A binder for this site on ATP synthase subunit delta, from Alphaproteobacteria, has to cover a largely helical surface where hydrocarbon and aromatic side chains lie among charged and polar ones. The problem is to bury the oily groups while leaving the polar ones with partners or access to water.

The target sequence: MTKNVENINEICKRYANALILSSEDRNELKIITQNFEHFNKVLRTSNDLSTYIKNPLINSQKKSLVLKKICKSFSYNQFFQGFIYVLTKHGKINLQEKILNEYKRIIDLKDGLTEIIVTTSEPLEKEVEKKLKTKLSDSLKLKIKLTKIIDKEIIGGIKIKIKSIMIDNSIKSKLTEFEI

The starting design, a 67-residue minibinder: MSKEERLKKLVDTAIDELEIMKDIIEYKADNIGEKDFSLDAVERGFKNYLKLFDKYLKEIKEVLDEN

Predicted structure:
């Protein structure tokens, strides 16, 4: 089980990286990102389409014909259309959401953005959120992307996670000055 | 990881990423003449393929040359 999860994560990283490296143009990569997010939304909101592409009795050639029509209908970028074809040909189209997540993580790293996940029991007020982002950016000397999670079961305060590293006492001591 | 494990992972990663890019290039080449599919895009894809190939070749040589 753990070994299979690690292999799937590596596969998703390889597909994401290959898609990113296929584009030279920063503007084209932005368009590919929008296309990929839109494609994921289409699959999440269409049960019939999602069921069709997950069906192992339907061969990849038939799936490719359907997906090609969808890509053309939404006028997706040619690199992204090729990528969807390749995912389908390789039998990896069911991994598309995991690949999108890895793709976005890689782009954020290349842009120098540090993702900080802020978990609170109540929604942060806009002013508090802006002050927190500013203080974290200044203290860490990093460009920050805040991802907010509401978890009513946390016992008081704020939980902060930086790039999958849980705040420990030494980092927590540095960040304690950001108390709301 | 051992040197051997790092080398195997690097080679496997290189093979997979280069194969994916090659297949994307082939799809684009097979569709030249359709809207927005162009020879220029195939050429750009191939230049990016060669850059990645050179990058992994260098990394593989560096691992092989470790003490």

All structures and outcomes here come from a structural model, so they are plausible predictions that no measurement has confirmed.

## Positions 17 and 48

What do E17H and N48Q do to the starting binder? Together they are predicted to be very damaging, and are dropped. Histidine touches target A18 and bonds to the R14 backbone, but loses glutamate's hydrogen bond to target N17. Glutamine gives up asparagine's bond to the target's S22 backbone. Binder K9 and T13 also lose contacts. Either change could be responsible.

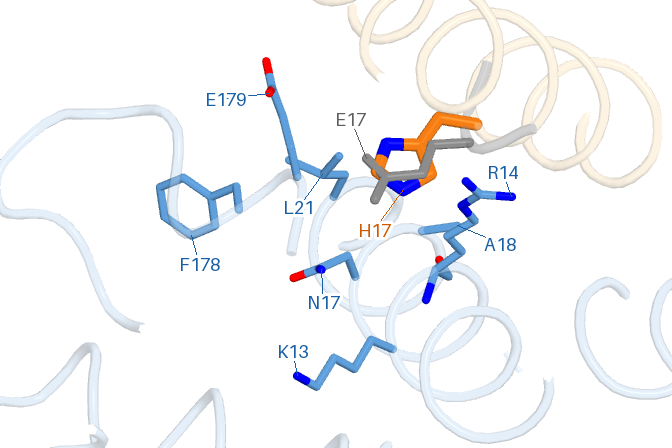
E17H near target R14, N17 and A18, with the old side chain gray, the new one orange and target residues blue. Dashes in these pictures mark polar contacts in a single prediction; the text counts only contacts that most of the models share.

## Position 35

How does K35S, in the binder's loop, fare? It is predicted to bind better and becomes the best design so far. Lysine has no steady target contact, and serine only grazes target K72. Removing a positive charge near that lysine may ease repulsion.

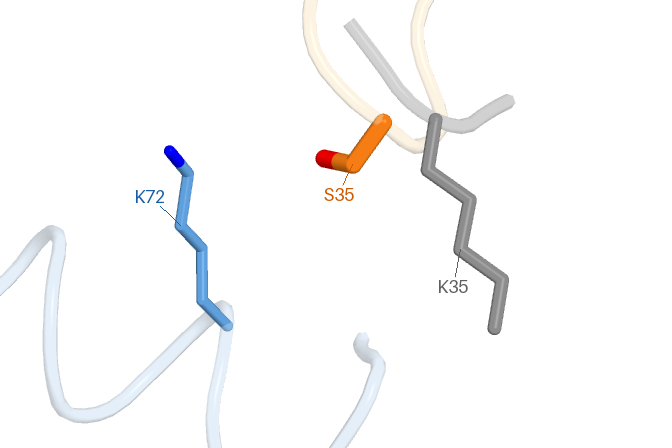
K35S beside target K72.

## Position 45

What follows from G45I in the second helix? It is expected to reduce affinity sharply, and is discarded. Isoleucine presses against target S22 and F79, which glycine hardly reaches, but binder I24, F37 and A41 lose contacts with target G82, Q81 and F79, respectively. In these surroundings, the added bulk may displace its neighbors.

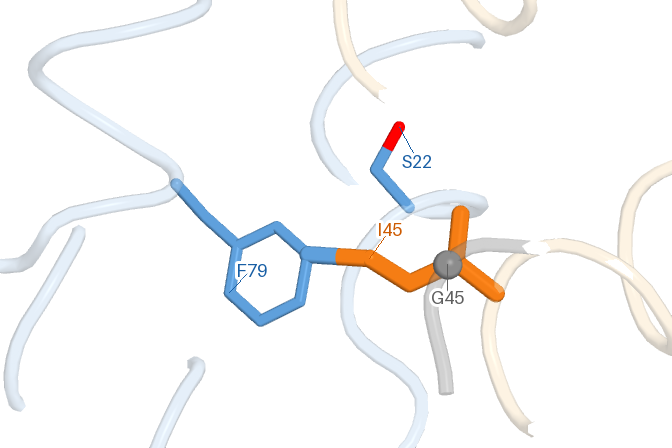
G45I with target S22 and F79.

## Positions 16 and 27

What happens with D16A and Y27I in the first helix? The variant is predicted to bind far worse and is set aside. Alanine cannot reproduce aspartate's salt bridge to target R14, and isoleucine lacks the ring that lies against target Q81, G82 and Y85. The model finds no reliable placement for this binder, so its contacts are unknown and neither change can be singled out.

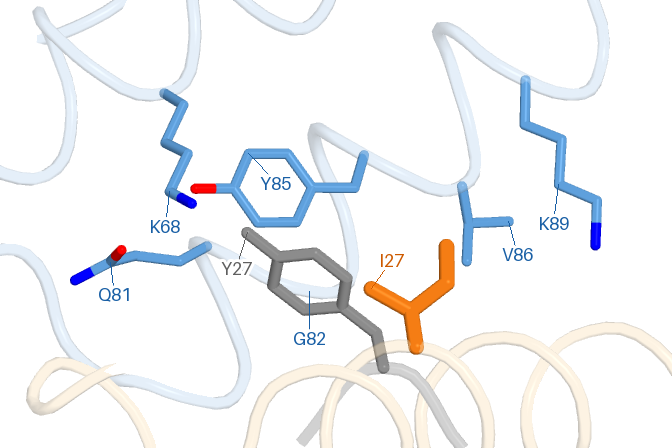
Y27I near target Q81, G82 and Y85.

## Positions 27 and 59

And Y27F with E59Q? This pair is predicted to bind worse and is not kept. Phenylalanine retains tyrosine's contacts with target Q81, G82 and Y85, while position 59 has no steady partner before or after. The contacts leave the result unexplained; the missing hydroxyl or the lost negative charge could matter.

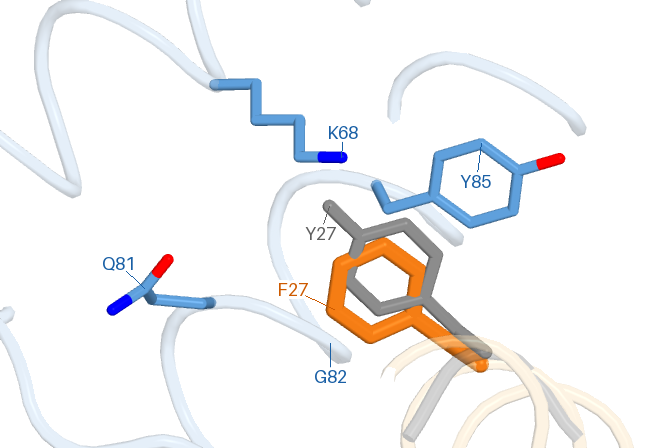
Y27F against target Q81, G82 and Y85.

## Position 21

What is the effect of M21I in the first helix? It is predicted to be strongly damaging, so methionine stays. Methionine spans target A18 and L21, whereas isoleucine holds only A18. The shorter, branched side chain probably lacks the necessary reach.

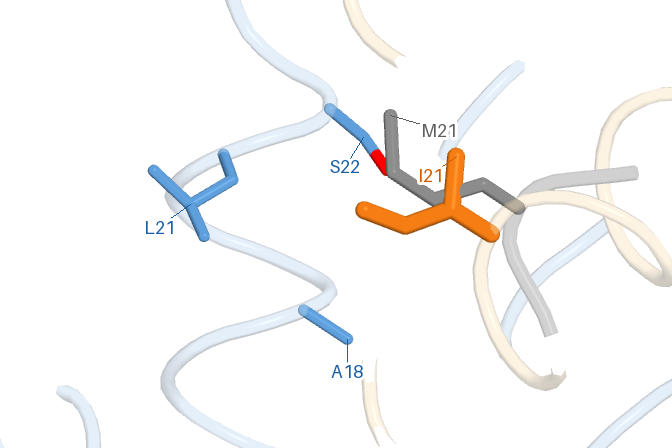
M21I beside target A18 and L21.

## Position 24

How does the binder respond to I24M? The change is expected to enhance affinity and joins K35S in the best design so far. Methionine keeps isoleucine's contacts with target G82, F83 and V86 and extends to F79. A slender, flexible chain seems to suit this hydrophobic hollow.

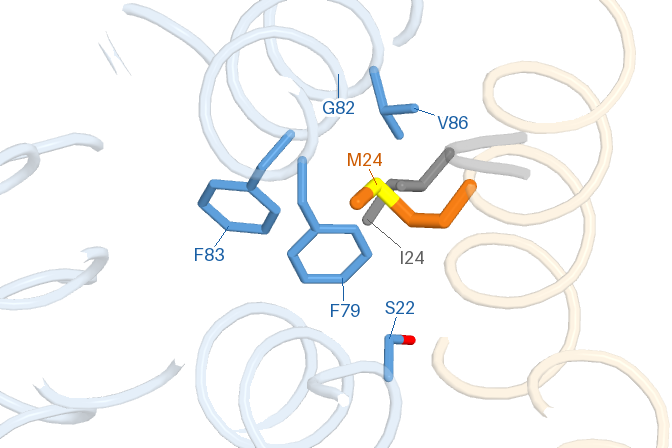
I24M among target F79, G82, F83 and V86.

## Positions 9 and 21

What comes of K9V with M21E? Affinity is expected to fall, and both are left behind. Valine forfeits lysine's salt bridge to target E10. Glutamate still reaches target A18 and L21, but brings a charge to a nonpolar patch, which may be costly. Binder M24 also slips off target F79. The share of each change is unknown.

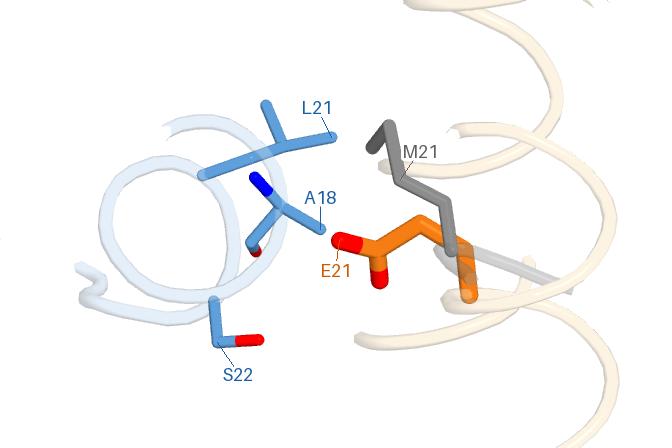
M21E next to target A18 and L21.

## Positions 28 and 45

What does K28M do when paired with G45I? The combination is predicted to be advantageous, and both enter the best design so far. Methionine keeps lysine's contact with target F79 and adds Q78. Isoleucine again meets target S22 and F79, and binder K51 gains a salt bridge to target E24.

The two side chains may form a better nonpolar cover for F79. G45I fared poorly earlier, so M28, the M24 now present, or both may accommodate it. No variant tests K28M alone.

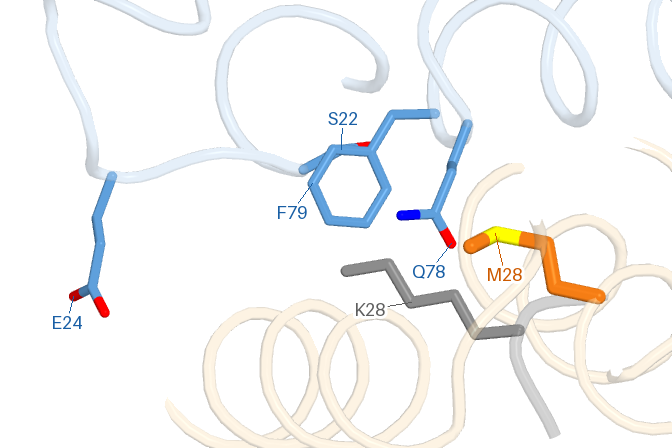
K28M near target Q78 and F79.

## Position 20

Does I20V in the first helix make a difference? It is predicted to be tolerated, without gain, so isoleucine remains. Valine preserves contact with target Y15 and A18 and also meets F83 and V86. Its similar branching, close to the backbone, may provide an equivalent fit.

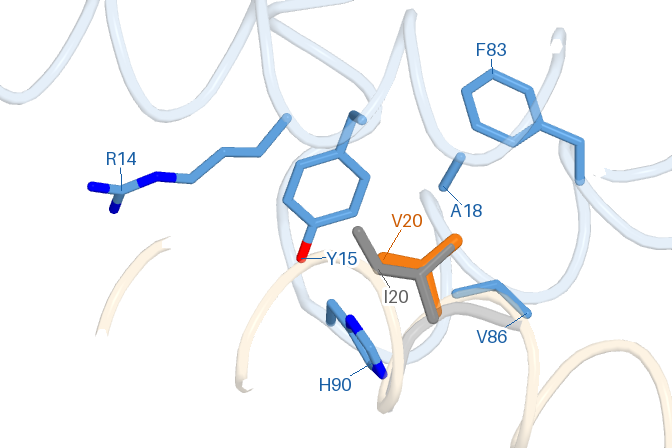
I20V among target Y15, A18, F83 and V86.

## Position 41

What about A41G in the second helix? Predicted binding is about the same, and alanine stays. Its methyl group rests on target Q78 and F79, which glycine only brushes. That small contact apparently contributes little.

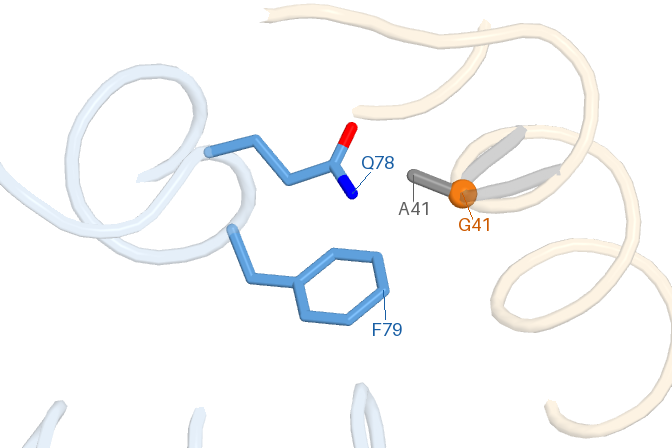
A41G beside target Q78 and F79.

## Positions 20 and 24

How do I20G and M24H fare together? They are expected to reduce affinity greatly and are not adopted. Glycine abandons target Y15 and A18. Histidine keeps methionine's partners and adds a hydrogen bond to the target's F79 backbone, while binder E17 loses its bond to target N17. An empty space, a polar ring in oily surroundings, or both could explain the result.

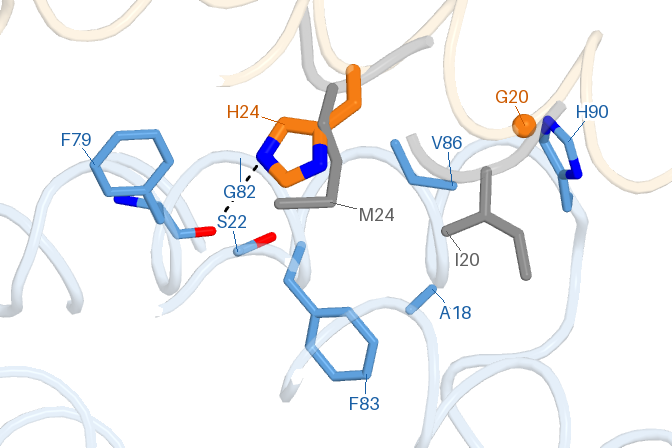
M24H and I20G with target A18, F79, G82, F83 and V86.

## Position 24 again

What does M24F do alone? It is predicted to bind much worse, so methionine is retained. Phenylalanine adds target L19 and S22 to the existing contacts, but binder D23 leaves target V86 and binder E34 loses its salt bridge to target K68. The rigid ring may be too bulky, shifting the interface even as it touches more.

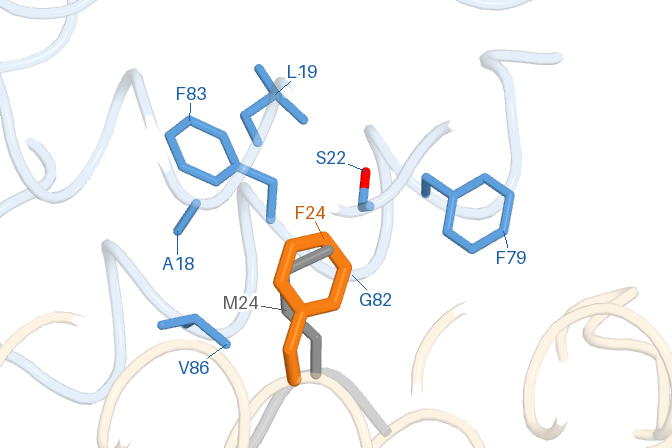
M24F among target L19, S22, F79, G82, F83 and V86.

## Position 20 again

How does I20L compare? It is predicted to be damaging and is dropped. Leucine keeps target Y15 and A18 and adds F83, but binder D23 loses its salt bridge to target K89. Since valine is tolerated here, moving the branch farther from the backbone may be the difficulty.

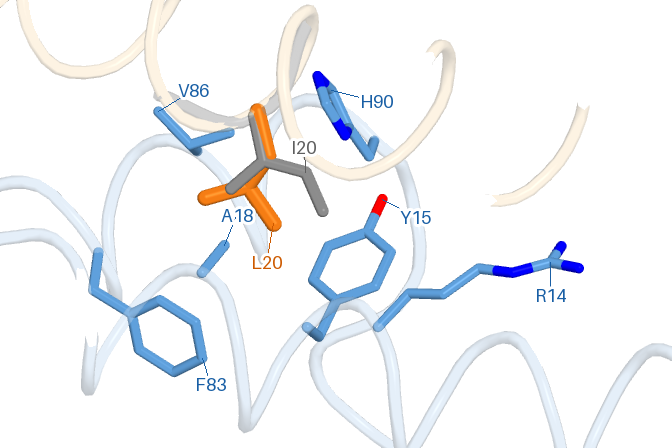
I20L near target Y15, A18 and F83.

## Position 38

What does S38E do in the loop? It is expected to leave affinity essentially unchanged and is not carried forward. The backbone hydrogen bond to target Q78 survives, while simple contact replaces serine's side-chain bond. Binder E34 also loses its bridge to target K68. Neither lost interaction appears essential.

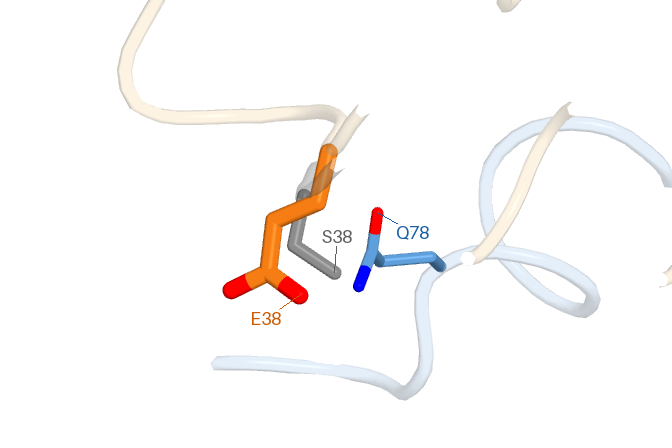
S38E beside target Q78.

## Position 9

What is the result of K9Q in the first helix? It is predicted to be tolerated, with no advantage, and lysine stays. The salt bridge to target E10 gives way to glancing contact with E10 and R14. That bridge seems dispensable, which hints that M21E is the costlier partner of K9V, although valine could behave differently from glutamine.

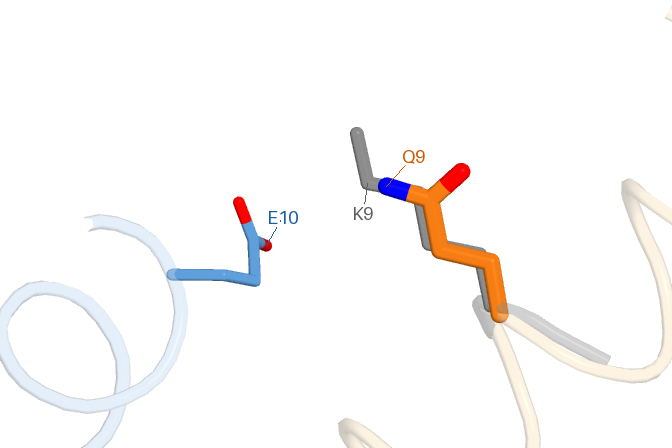
K9Q near target E10.

## The resulting design

The best design overall carries I24M, K28M, K35S and G45I. It is predicted to bind far better than the starting design, and its interface is modelled with confidence.

Its sequence: MSKEERLKKLVDTAIDELEIMKDMIEYMADNIGESDFSLDAVERIFKNYLKLFDKYLKEIKEVLDEN

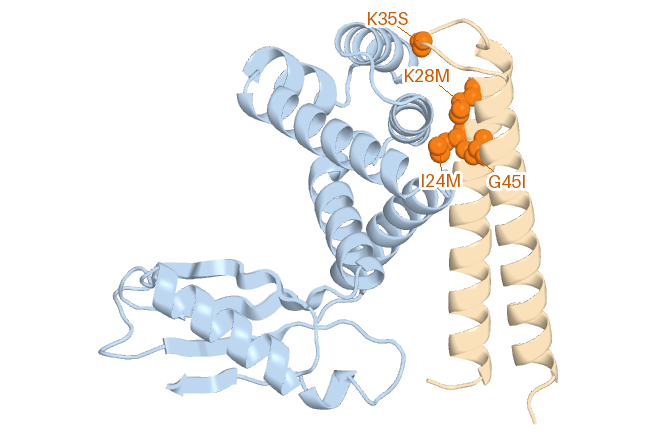
The final complex, with the target pale blue, the binder pale orange and side chains that differ from the start as orange spheres.

## What this target wants

The predictions favor a closely fitted nonpolar core. Binder position 20 suits isoleucine or valine against target Y15 and A18. Position 21 suits methionine spanning target A18 and L21, and position 24 suits methionine reaching target F79, G82, F83 and V86. With M24 present, binder M28 and I45 are favored as a pair around target F79.

Around that core, the favored design keeps binder D16 on target R14, E17 on N17, Y27 on G82 and Y85, and N48 on the S22 backbone, though none of these is tested alone. Serine is preferred to lysine at binder position 35, while positions 9, 38 and 41 tolerate the changes tried.

The predictions argue against leucine at binder position 20, isoleucine at 21, phenylalanine at 24, and I45 without the methionines at 24 and 28. More tentatively, they disfavor glycine or polar side chains at 20, 21 and 24. Added contacts appear to help only when the surrounding interface can accommodate them.